Side chains at an antibody interface with a DUF3310 protein

The target was a DUF3310 domain-containing protein, and the sequence used may represent just one domain of it: MMAELAAPATQGPQGPRKHAHYHKPCPYPSIDVYRVLELFNVVDPCIQHAVKKLLVAGGRGQKDITKDIQESIDTLIRWQEMRAEETR

Its site was mostly helical, with a loop leading into one helix, and mixed nonpolar patches with acidic and basic side chains.

The binder was an antibody Fv with a heavy chain (HC) and a light chain (LC), starting from these sequences: VH: QVQLQQSGPRLVRPSQTLSLTCAISGDSLSRGGHFWSWIRQSPSRGLEWLGRTFALDSDGNKYAVSVESRITVNPDTSRNQFTLQLNSVTPEDTALYYCAREKPGRSGGVYFDYWGQGTLVTVSS VL: QSALTQPASVSGSPGQSITISCTGTSSDVRYFNYVHWYQQHPDKAPKVLLYEVNKRPSGVSSRFSGSKSGNTASLTISGLQAEDQADYHCQSILDNGIPVFGGGTKLTVL

Here is the predicted structure of the unmutated complex.
Amino acid sequence: MMAELAAPATQGPQGPRKHAHYHKPCPYPSIDVYRVLELFNVVDPCIQHAVKKLLVAGGRGQKDITKDIQESIDTLIRWQEMRAEETR
Amino acid sequence: QVQLQQSGPRLVRPSQTLSLTCAISGDSLSRGGHFWSWIRQSPSRGLEWLGRTFALDSDGNKYAVSVESRITVNPDTSRNQFTLQLNSVTPEDTALYYCAREKPGRSGGVYFDYWGQGTLVTVSS
Amino acid sequence: QSALTQPASVSGSPGQSITISCTGTSSDVRYFNYVHWYQQHPDKAPKVLLYEVNKRPSGVSSRFSGSKSGNTASLTISGLQAEDQADYHCQSILDNGIPVFGGGTKLTVL
Repeated sequence: MMAELAAPATQGPQGPRKHAHYHKPCPYPSIDVYRVLELFNVVDPCIQHAVKKLLVAGGRGQKDITKDIQESIDTLIRWQEMRAEETR
Repeated sequence: QVQLQQSGPRLVRPSQTLSLTCAISGDSLSRGGHFWSWIRQSPSRGLEWLGRTFALDSDGNKYAVSVESRITVNPDTSRNQFTLQLNSVTPEDTALYYCAREKPGRSGGVYFDYWGQGTLVTVSS
Repeated sequence: QSALTQPASVSGSPGQSITISCTGTSSDVRYFNYVHWYQQHPDKAPKVLLYEVNKRPSGVSSRFSGSKSGNTASLTISGLQAEDQADYHCQSILDNGIPVFGGGTKLTVL
């Protein structure tokens, strides 16, 4: 038996009015990395790839974190190359 | 100049698998930076996006809800090609199929800047 | 499942200006600022005509222009020519990032 009710969750300490674009409504009880990408409207292939790698970095063991970081770097460099191509 | 060249059979029987290939010249799948998509066109449904692949991560693939249980799009970086497989086809899958390069816009939208020539696929017995 | 509505057909005479509309009919059309237009001649693949509402790729005539007001994007063709006779498609993305096309507009040059 729960002897007392938990205090109501306080709202607003993270400052949702201050950086509102960091806050997305989430109607789901659980989310995976692809739902995160959708909620934040991440549609660029390079940015999607980097965010996915960073969010799960090292999840498969310590040697995987170095690989995940390097792959994120590589794809962000490719993003830069593409922007440079567009200005030529 | 980026060019997308399609190949594959034009007649497929019901219940079989539709398979098409899109060969890329003037760009490289392995460099990343673009999605590579299949789109089909029919008189009743117009242009319909089917799905995309991202060569650097197969988990980046995404498919339209209407076909997601039957479709696979795969890159082949060694041949600089990507494929469409649509299983268990019916006559409603009869359409003109295009491959296209999916380019992200700078503000988050996507559009298709290069298209293959189109392959009319008929599904009939 | 078209979340974008276009008129089925429009017509005009050479030299006139015409406008083709594309209206987001669902709250699912995220950031309508991302409307793109494709021109498709008979038996040809679509070709990007305008992207991001009003930007023209290299080689596209300045007779083609785009605008947006609220949930409606417009493609305007000024100085209509016979070779403009084609199908025109608008395209955007849904809230889940899925590309979606309008139903297409057949332009007839009289």

Residues were numbered sequentially along each chain, without an antibody numbering scheme. All structures and binding changes came from computed predictions of the interface, not from measurement. Each design was compared with the reference, meaning the best design up to that point. The starting Fv was the first reference, and it could not be placed on the target with confidence.

The first design, HC p.Gly32Tyr in CDR-H1, was predicted to weaken binding. It put a large aromatic ring where there had been no side chain. Crowding of the loop was a possible cause, but neither version had a dependable pose from which to read contacts.

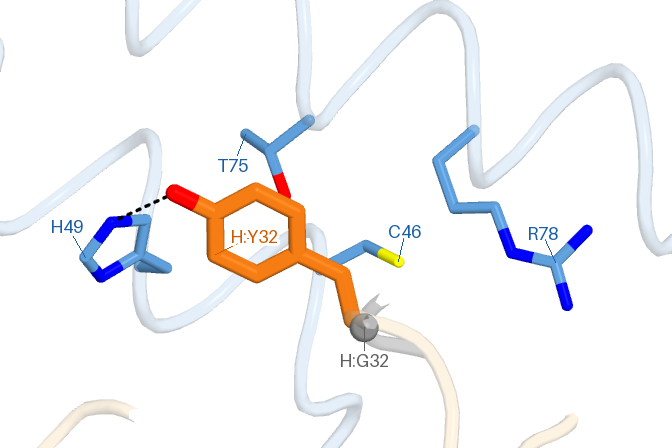
HC p.Gly32Tyr, with the old residue in gray, the new one in orange and target Cys46, His49, Thr75 and Arg78 in blue. Throughout, dashed lines are the polar contacts of just the one model drawn; a bond that most other predictions lack is treated as absent in the text.

One position along, HC p.Gly33Glu also weakened predicted binding. Glutamate adds a negative charge and allows the backbone less freedom than glycine. With the complex still uncertain, neither effect could be singled out, and the glycine stayed.

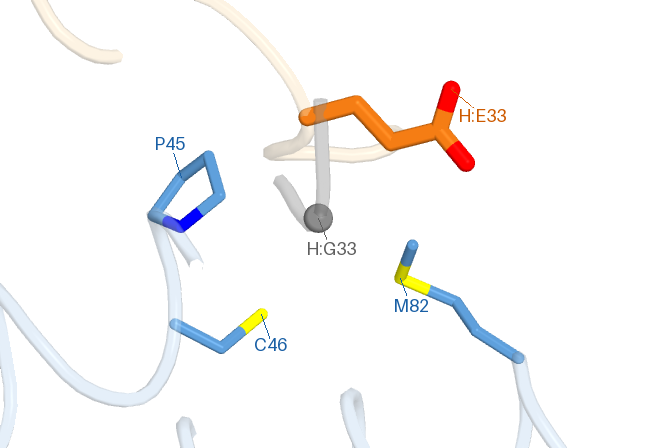
HC p.Gly33Glu, shown with target Pro45, Cys46 and Met82.

In CDR-L3, LC p.Asn96Ile left predicted binding about the same. The asparagine had no reliable contacts for comparison, whereas the branched, nonpolar isoleucine rested against Asn41 in the target's loop. That contact brought no clear advantage, and the swap was not kept.

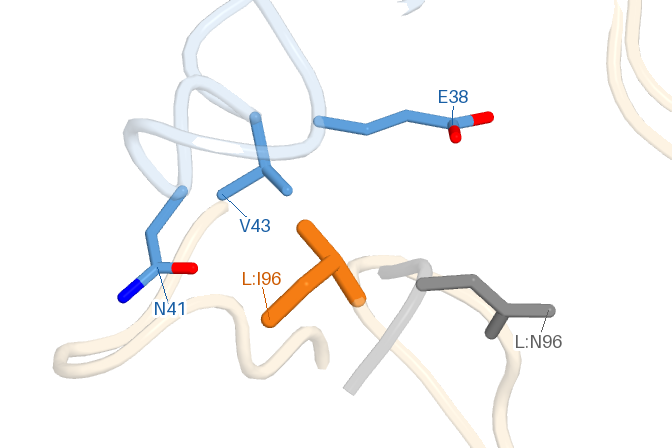
LC p.Asn96Ile, shown with target Glu38, Asn41 and Val43.

Weaker binding was predicted for HC p.Pro104Leu in CDR-H3. Leucine removed proline's ring constraint and added a longer hydrophobic side chain. The Fv's placement was uncertain before and after, so contacts offered no explanation.

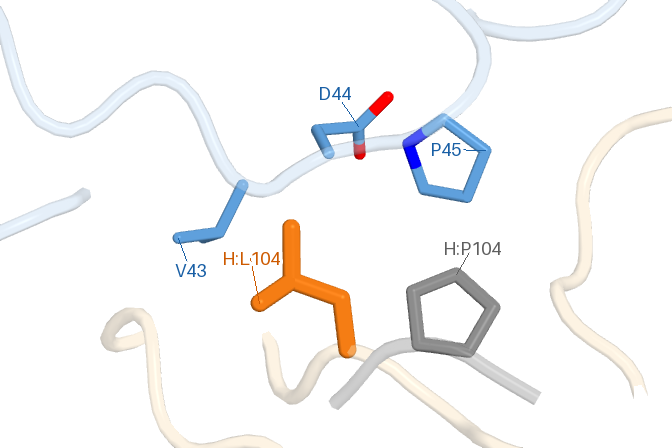
HC p.Pro104Leu, with target Val43, Asp44 and Pro45.

HC p.Arg31Lys in CDR-H1 made little difference to predicted binding. The swap preserved a positive charge on a long, flexible side chain, which may be why it was tolerated, although neither residue could be assigned a partner. Arginine was retained.

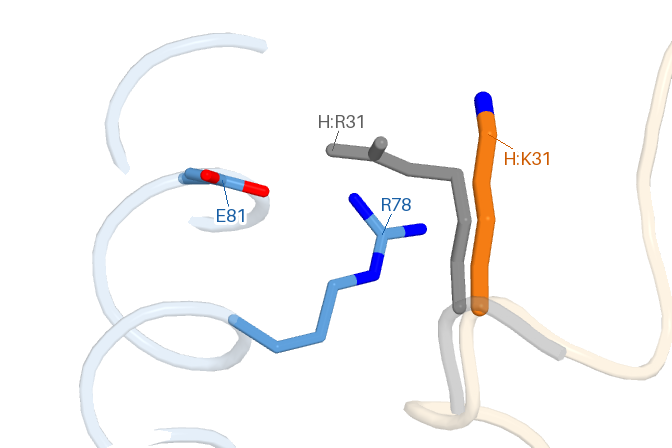
HC p.Arg31Lys, with target Arg78 and Glu81.

The CDR-H2 swap HC p.Asp57Ile was predicted to weaken binding. A small acidic residue became a hydrophobic one, unable to form salt bridges. The lost charge may have mattered, but there was no trustworthy pose in which to check this.

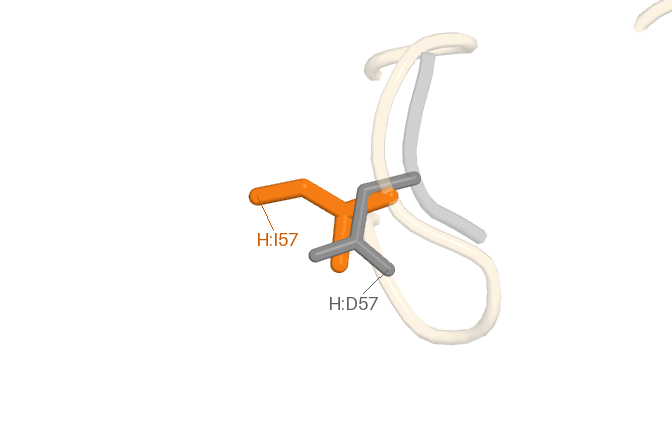
HC p.Asp57Ile, with the old binder laid onto the new pose and no target residue near enough to draw.

Predicted binding also weakened with HC p.Phe54His in the same loop. Histidine kept a flat ring but made it smaller and more polar. This hinted at a preference for a nonpolar face, though the binding geometry remained unresolved and the starting Fv remained the reference.

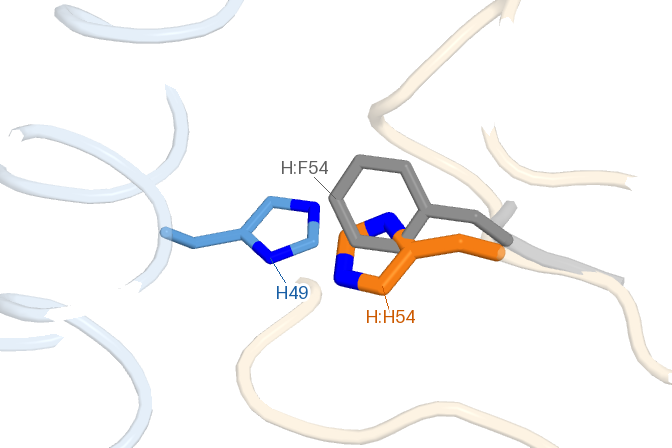
HC p.Phe54His and target His49, with the old binder laid onto the new pose.

LC p.Gly97Asn in CDR-L3 was predicted to strengthen binding greatly. Where the glycine version had no settled placement, the asparagine lay against target Val43. Asparagine restricts the backbone more than glycine, and its amide can both donate and accept hydrogen bonds, which suits the exposed backbone of a target loop. Either property may have helped to seat the Fv. This design became the reference.

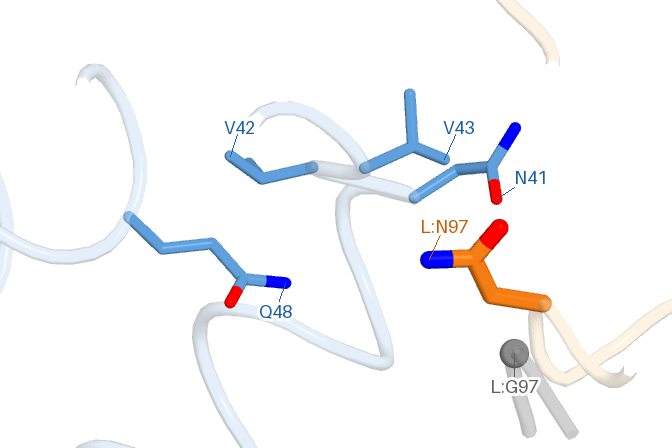
LC p.Gly97Asn, with target Asn41, Val42, Val43 and Gln48.

Against that reference, HC p.Arg31Thr weakened predicted binding. The arginine had formed a salt bridge with target Glu85, despite lying near the positive charge of target Arg78. The short, neutral threonine lost the bridge and only grazed Arg78. The backbone hydrogen bond from HC Gly32 to target Arg78 also disappeared, as did the hydrogen bond and packing between HC Asp57 and target Tyr34. A new salt bridge between HC Asp59 and target Lys52 apparently did not compensate.

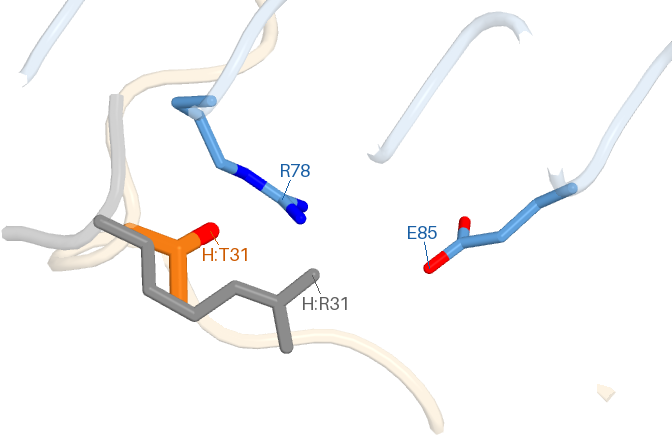
HC p.Arg31Thr, with target Arg78 and Glu85.

Much weaker binding was predicted for HC p.Leu56Gln in CDR-H2. Leucine had packed against target His49, which the polar glutamine scarcely reached. The neighbours rearranged as well: HC Asp57 left target Tyr34 and traded its packing on target Lys52 for His49, while HC Asp59 gained a hydrogen bond to Tyr34 and a salt bridge to Lys52. The leucine probably both covered the histidine ring and helped to position the loop, and it was retained.

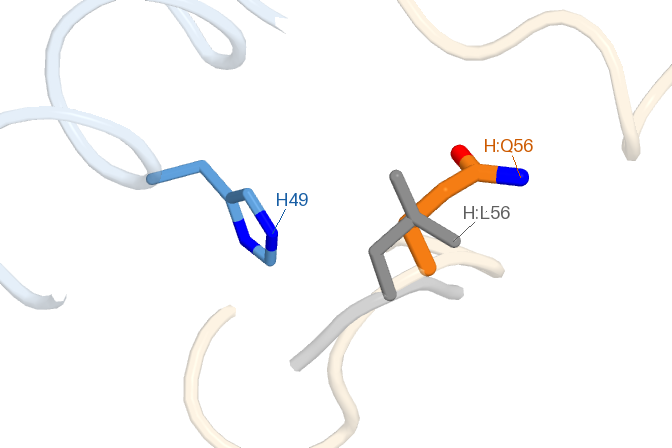
HC p.Leu56Gln, shown with target His49.

HC p.Pro104Gly was predicted to strengthen binding. Proline had rested on target Asp44, Pro45 and Met82, and glycine exchanged that packing for a backbone hydrogen bond to target Arg83. Elsewhere, HC Phe35 gained contact with target Gln48, while HC Asp57 stopped packing against target Tyr34. Since leucine had fared poorly here in the starting Fv, the benefit seemed to come from glycine's small size or flexibility more than from simply removing proline. The swap joined LC p.Gly97Asn in the reference.

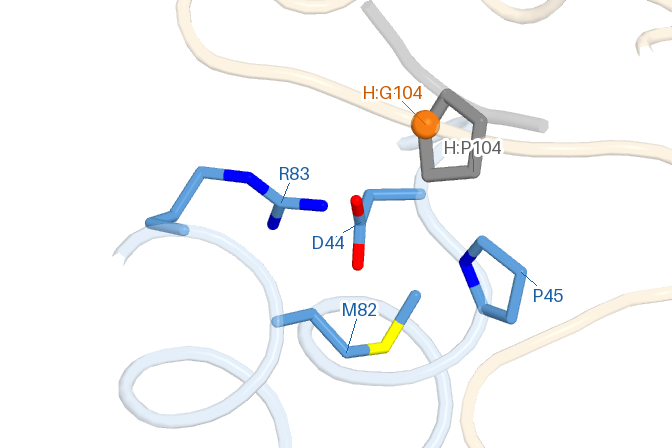
HC p.Pro104Gly, with target Asp44, Pro45, Met82 and Arg83.

With HC p.Arg31Gln, predicted binding weakened sharply. Glutamine still lay against target Arg78 and removed the close pairing of like charges, but it could not form the salt bridge to target Glu85. Also lost were the contacts of HC Phe35 with target Gln48 and LC Asn96 with target Glu38, and the hydrogen bond between HC Asp57 and target Tyr34. Both neutral replacements had now done worse, while lysine had been tolerated in the starting Fv, suggesting that positive charge mattered here.

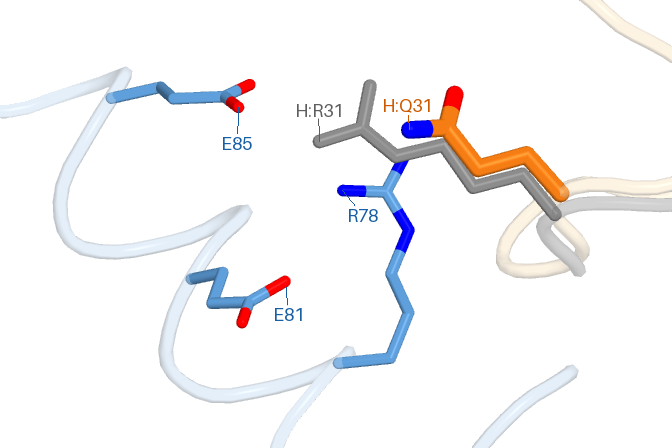
HC p.Arg31Gln, with target Arg78, Glu81 and Glu85.

Predicted binding was essentially unchanged by HC p.Gly32Ala. Both residues hydrogen-bonded to target Arg78 through the backbone, although LC Tyr31 lost its packing against target Asn41, and LC Asn96 against target Glu38. Taken with the tyrosine design, this suggested room for a methyl group but perhaps not for a ring. The reference kept its glycine.

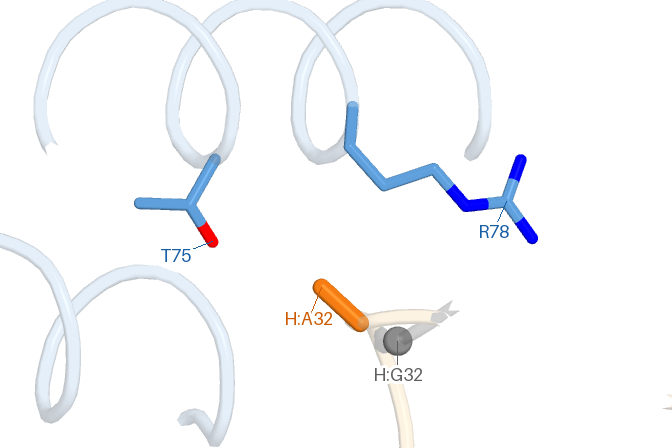
HC p.Gly32Ala, with target Thr75 and Arg78.

LC p.Asn96Phe was predicted to weaken binding. The ring leaned on target Glu38, as the asparagine had. LC Asn97 gained a hydrogen bond to the backbone of target Val43, but HC Val110 lost its packing against that valine. Because isoleucine had been tolerated earlier, aromatic bulk seemed a likelier cause than hydrophobicity alone. The swap was dropped.

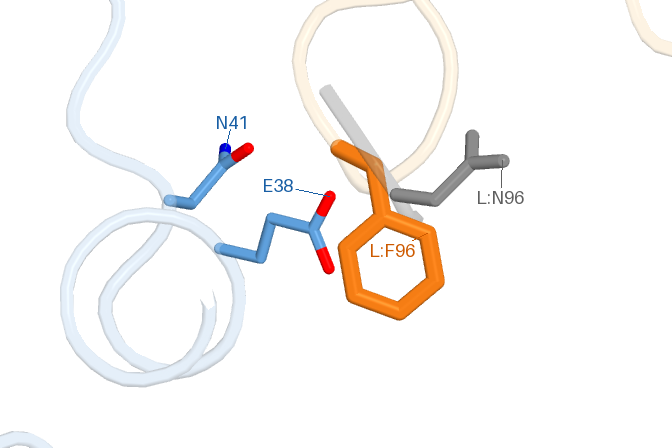
LC p.Asn96Phe, with target Glu38 and Asn41.

In CDR-H2, HC p.Gly60Leu strengthened predicted binding. Glycine had only brushed target Tyr34 and Gln48, whereas leucine settled against Gln48, His49 and Lys52 along a target helix. Although polar, these residues offer a ring face and methylene groups that a hydrophobic side chain can cover. HC Asp59 also gained packing and a salt bridge with Lys52. In exchange, target Arg78 lost its packing with HC Arg31 and its hydrogen bond with HC Gly32, and HC Asp57 lost its hydrogen bond to target Tyr34. The same salt bridge had appeared in poorer designs, so the added packing was the more plausible source of the gain. This design became the reference.

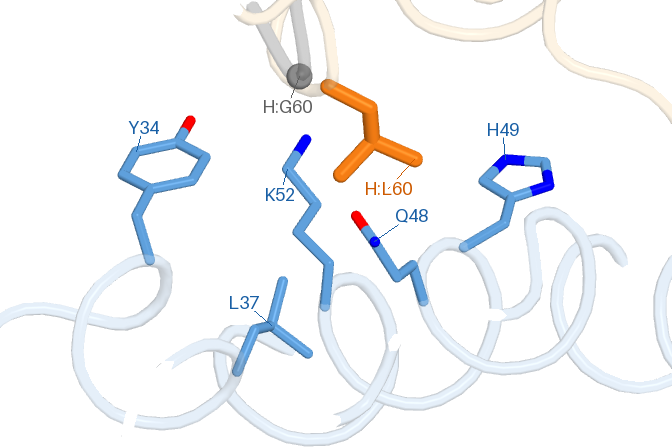
HC p.Gly60Leu, with target Tyr34, Leu37, Gln48, His49 and Lys52.

No appreciable change in binding was predicted for HC p.Phe35Tyr in CDR-H1. Phenylalanine had packed against target Pro45 and Gln48. Tyrosine lay on target Asp44 and Pro45 and hydrogen-bonded to Gln48 and the backbone of target Val43, while HC Asp59 lost its packing against target Lys52. The new bonds may only have repaid the cost of taking a hydroxyl out of water, and the swap was not carried forward.

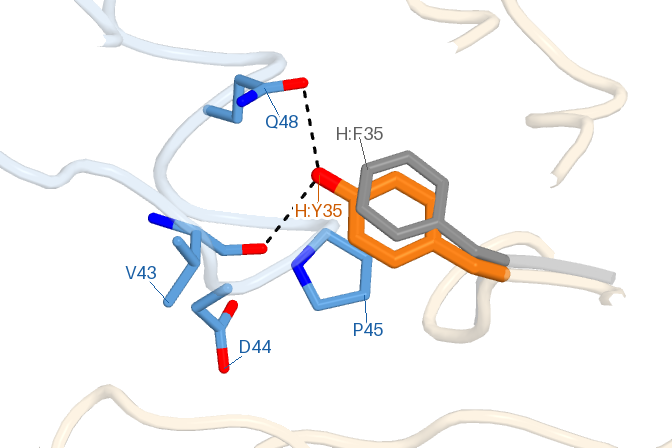
HC p.Phe35Tyr, with target Val43, Asp44, Pro45 and Gln48.

LC p.Tyr31Phe in CDR-L1 likewise left predicted binding about level. Either ring sat against target Asn41, which suggested that the hydroxyl contributed little. The tyrosine stayed.

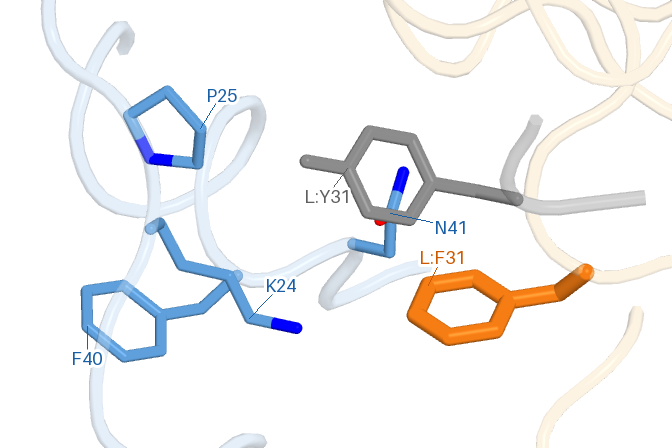
LC p.Tyr31Phe, with target Lys24, Pro25, Phe40 and Asn41.

The best design overall was HC p.Gly60Leu + HC p.Pro104Gly + LC p.Gly97Asn. It had a confidently modelled interface and was predicted to bind far more strongly than the starting Fv. Its sequences were: VH: QVQLQQSGPRLVRPSQTLSLTCAISGDSLSRGGHFWSWIRQSPSRGLEWLGRTFALDSDLNKYAVSVESRITVNPDTSRNQFTLQLNSVTPEDTALYYCAREKGGRSGGVYFDYWGQGTLVTVSS VL: QSALTQPASVSGSPGQSITISCTGTSSDVRYFNYVHWYQQHPDKAPKVLLYEVNKRPSGVSSRFSGSKSGNTASLTISGLQAEDQADYHCQSILDNNIPVFGGGTKLTVL

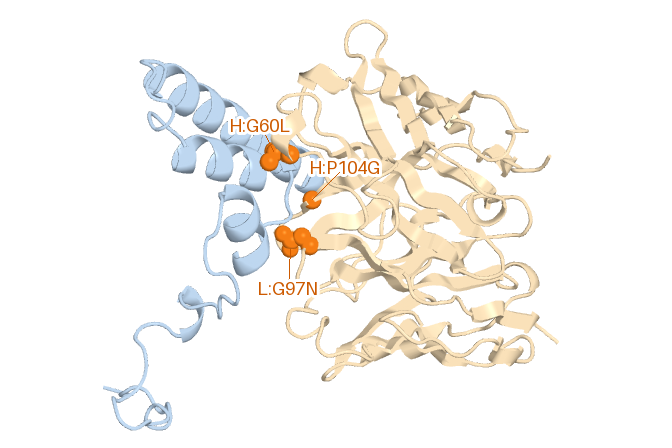
The whole final complex, with the target in pale blue, the binder in pale orange and the side chains that differ from the start as orange spheres.

Taken together, the predictions favored a binder that engaged three parts of this target. At the target's loop, they favored a small amide: in the best design, LC Asn97 hydrogen-bonded to target Asn41 and the backbones of Leu37 and Val42, and packed against Asn41 and Val43. It was supported by HC Val110, the backbone of LC Asp95 and an aromatic ring at LC position 31.

Along the helix from target Pro45 to Lys53, they favored nonpolar packing by HC Phe54, Leu56 and Leu60, with either phenylalanine or tyrosine at HC position 35. Complementary charges bordered this patch: HC Asp57 and Asp59 both paired with target Lys52, Asp57 also with Lys53, and HC Lys62 with target Glu38. At the target's C-terminal helix, the favored arrangement set HC Arg31 and Lys103 opposite target Glu85 and Glu86, HC His34 against target Met82, and HC Arg106 and the backbone of HC Gly104 against target Arg83.

The predictions argued against neutral residues at HC position 31, more polar ones at HC 54 and 56, a hydrophobic replacement for HC Asp57, glutamate at HC 33, leucine at HC 104, and large rings at HC 32 or LC 96. Extra hydrogen bonds alone did not ensure stronger predicted binding, so the safer choices preserved the surrounding packing and charge pairs.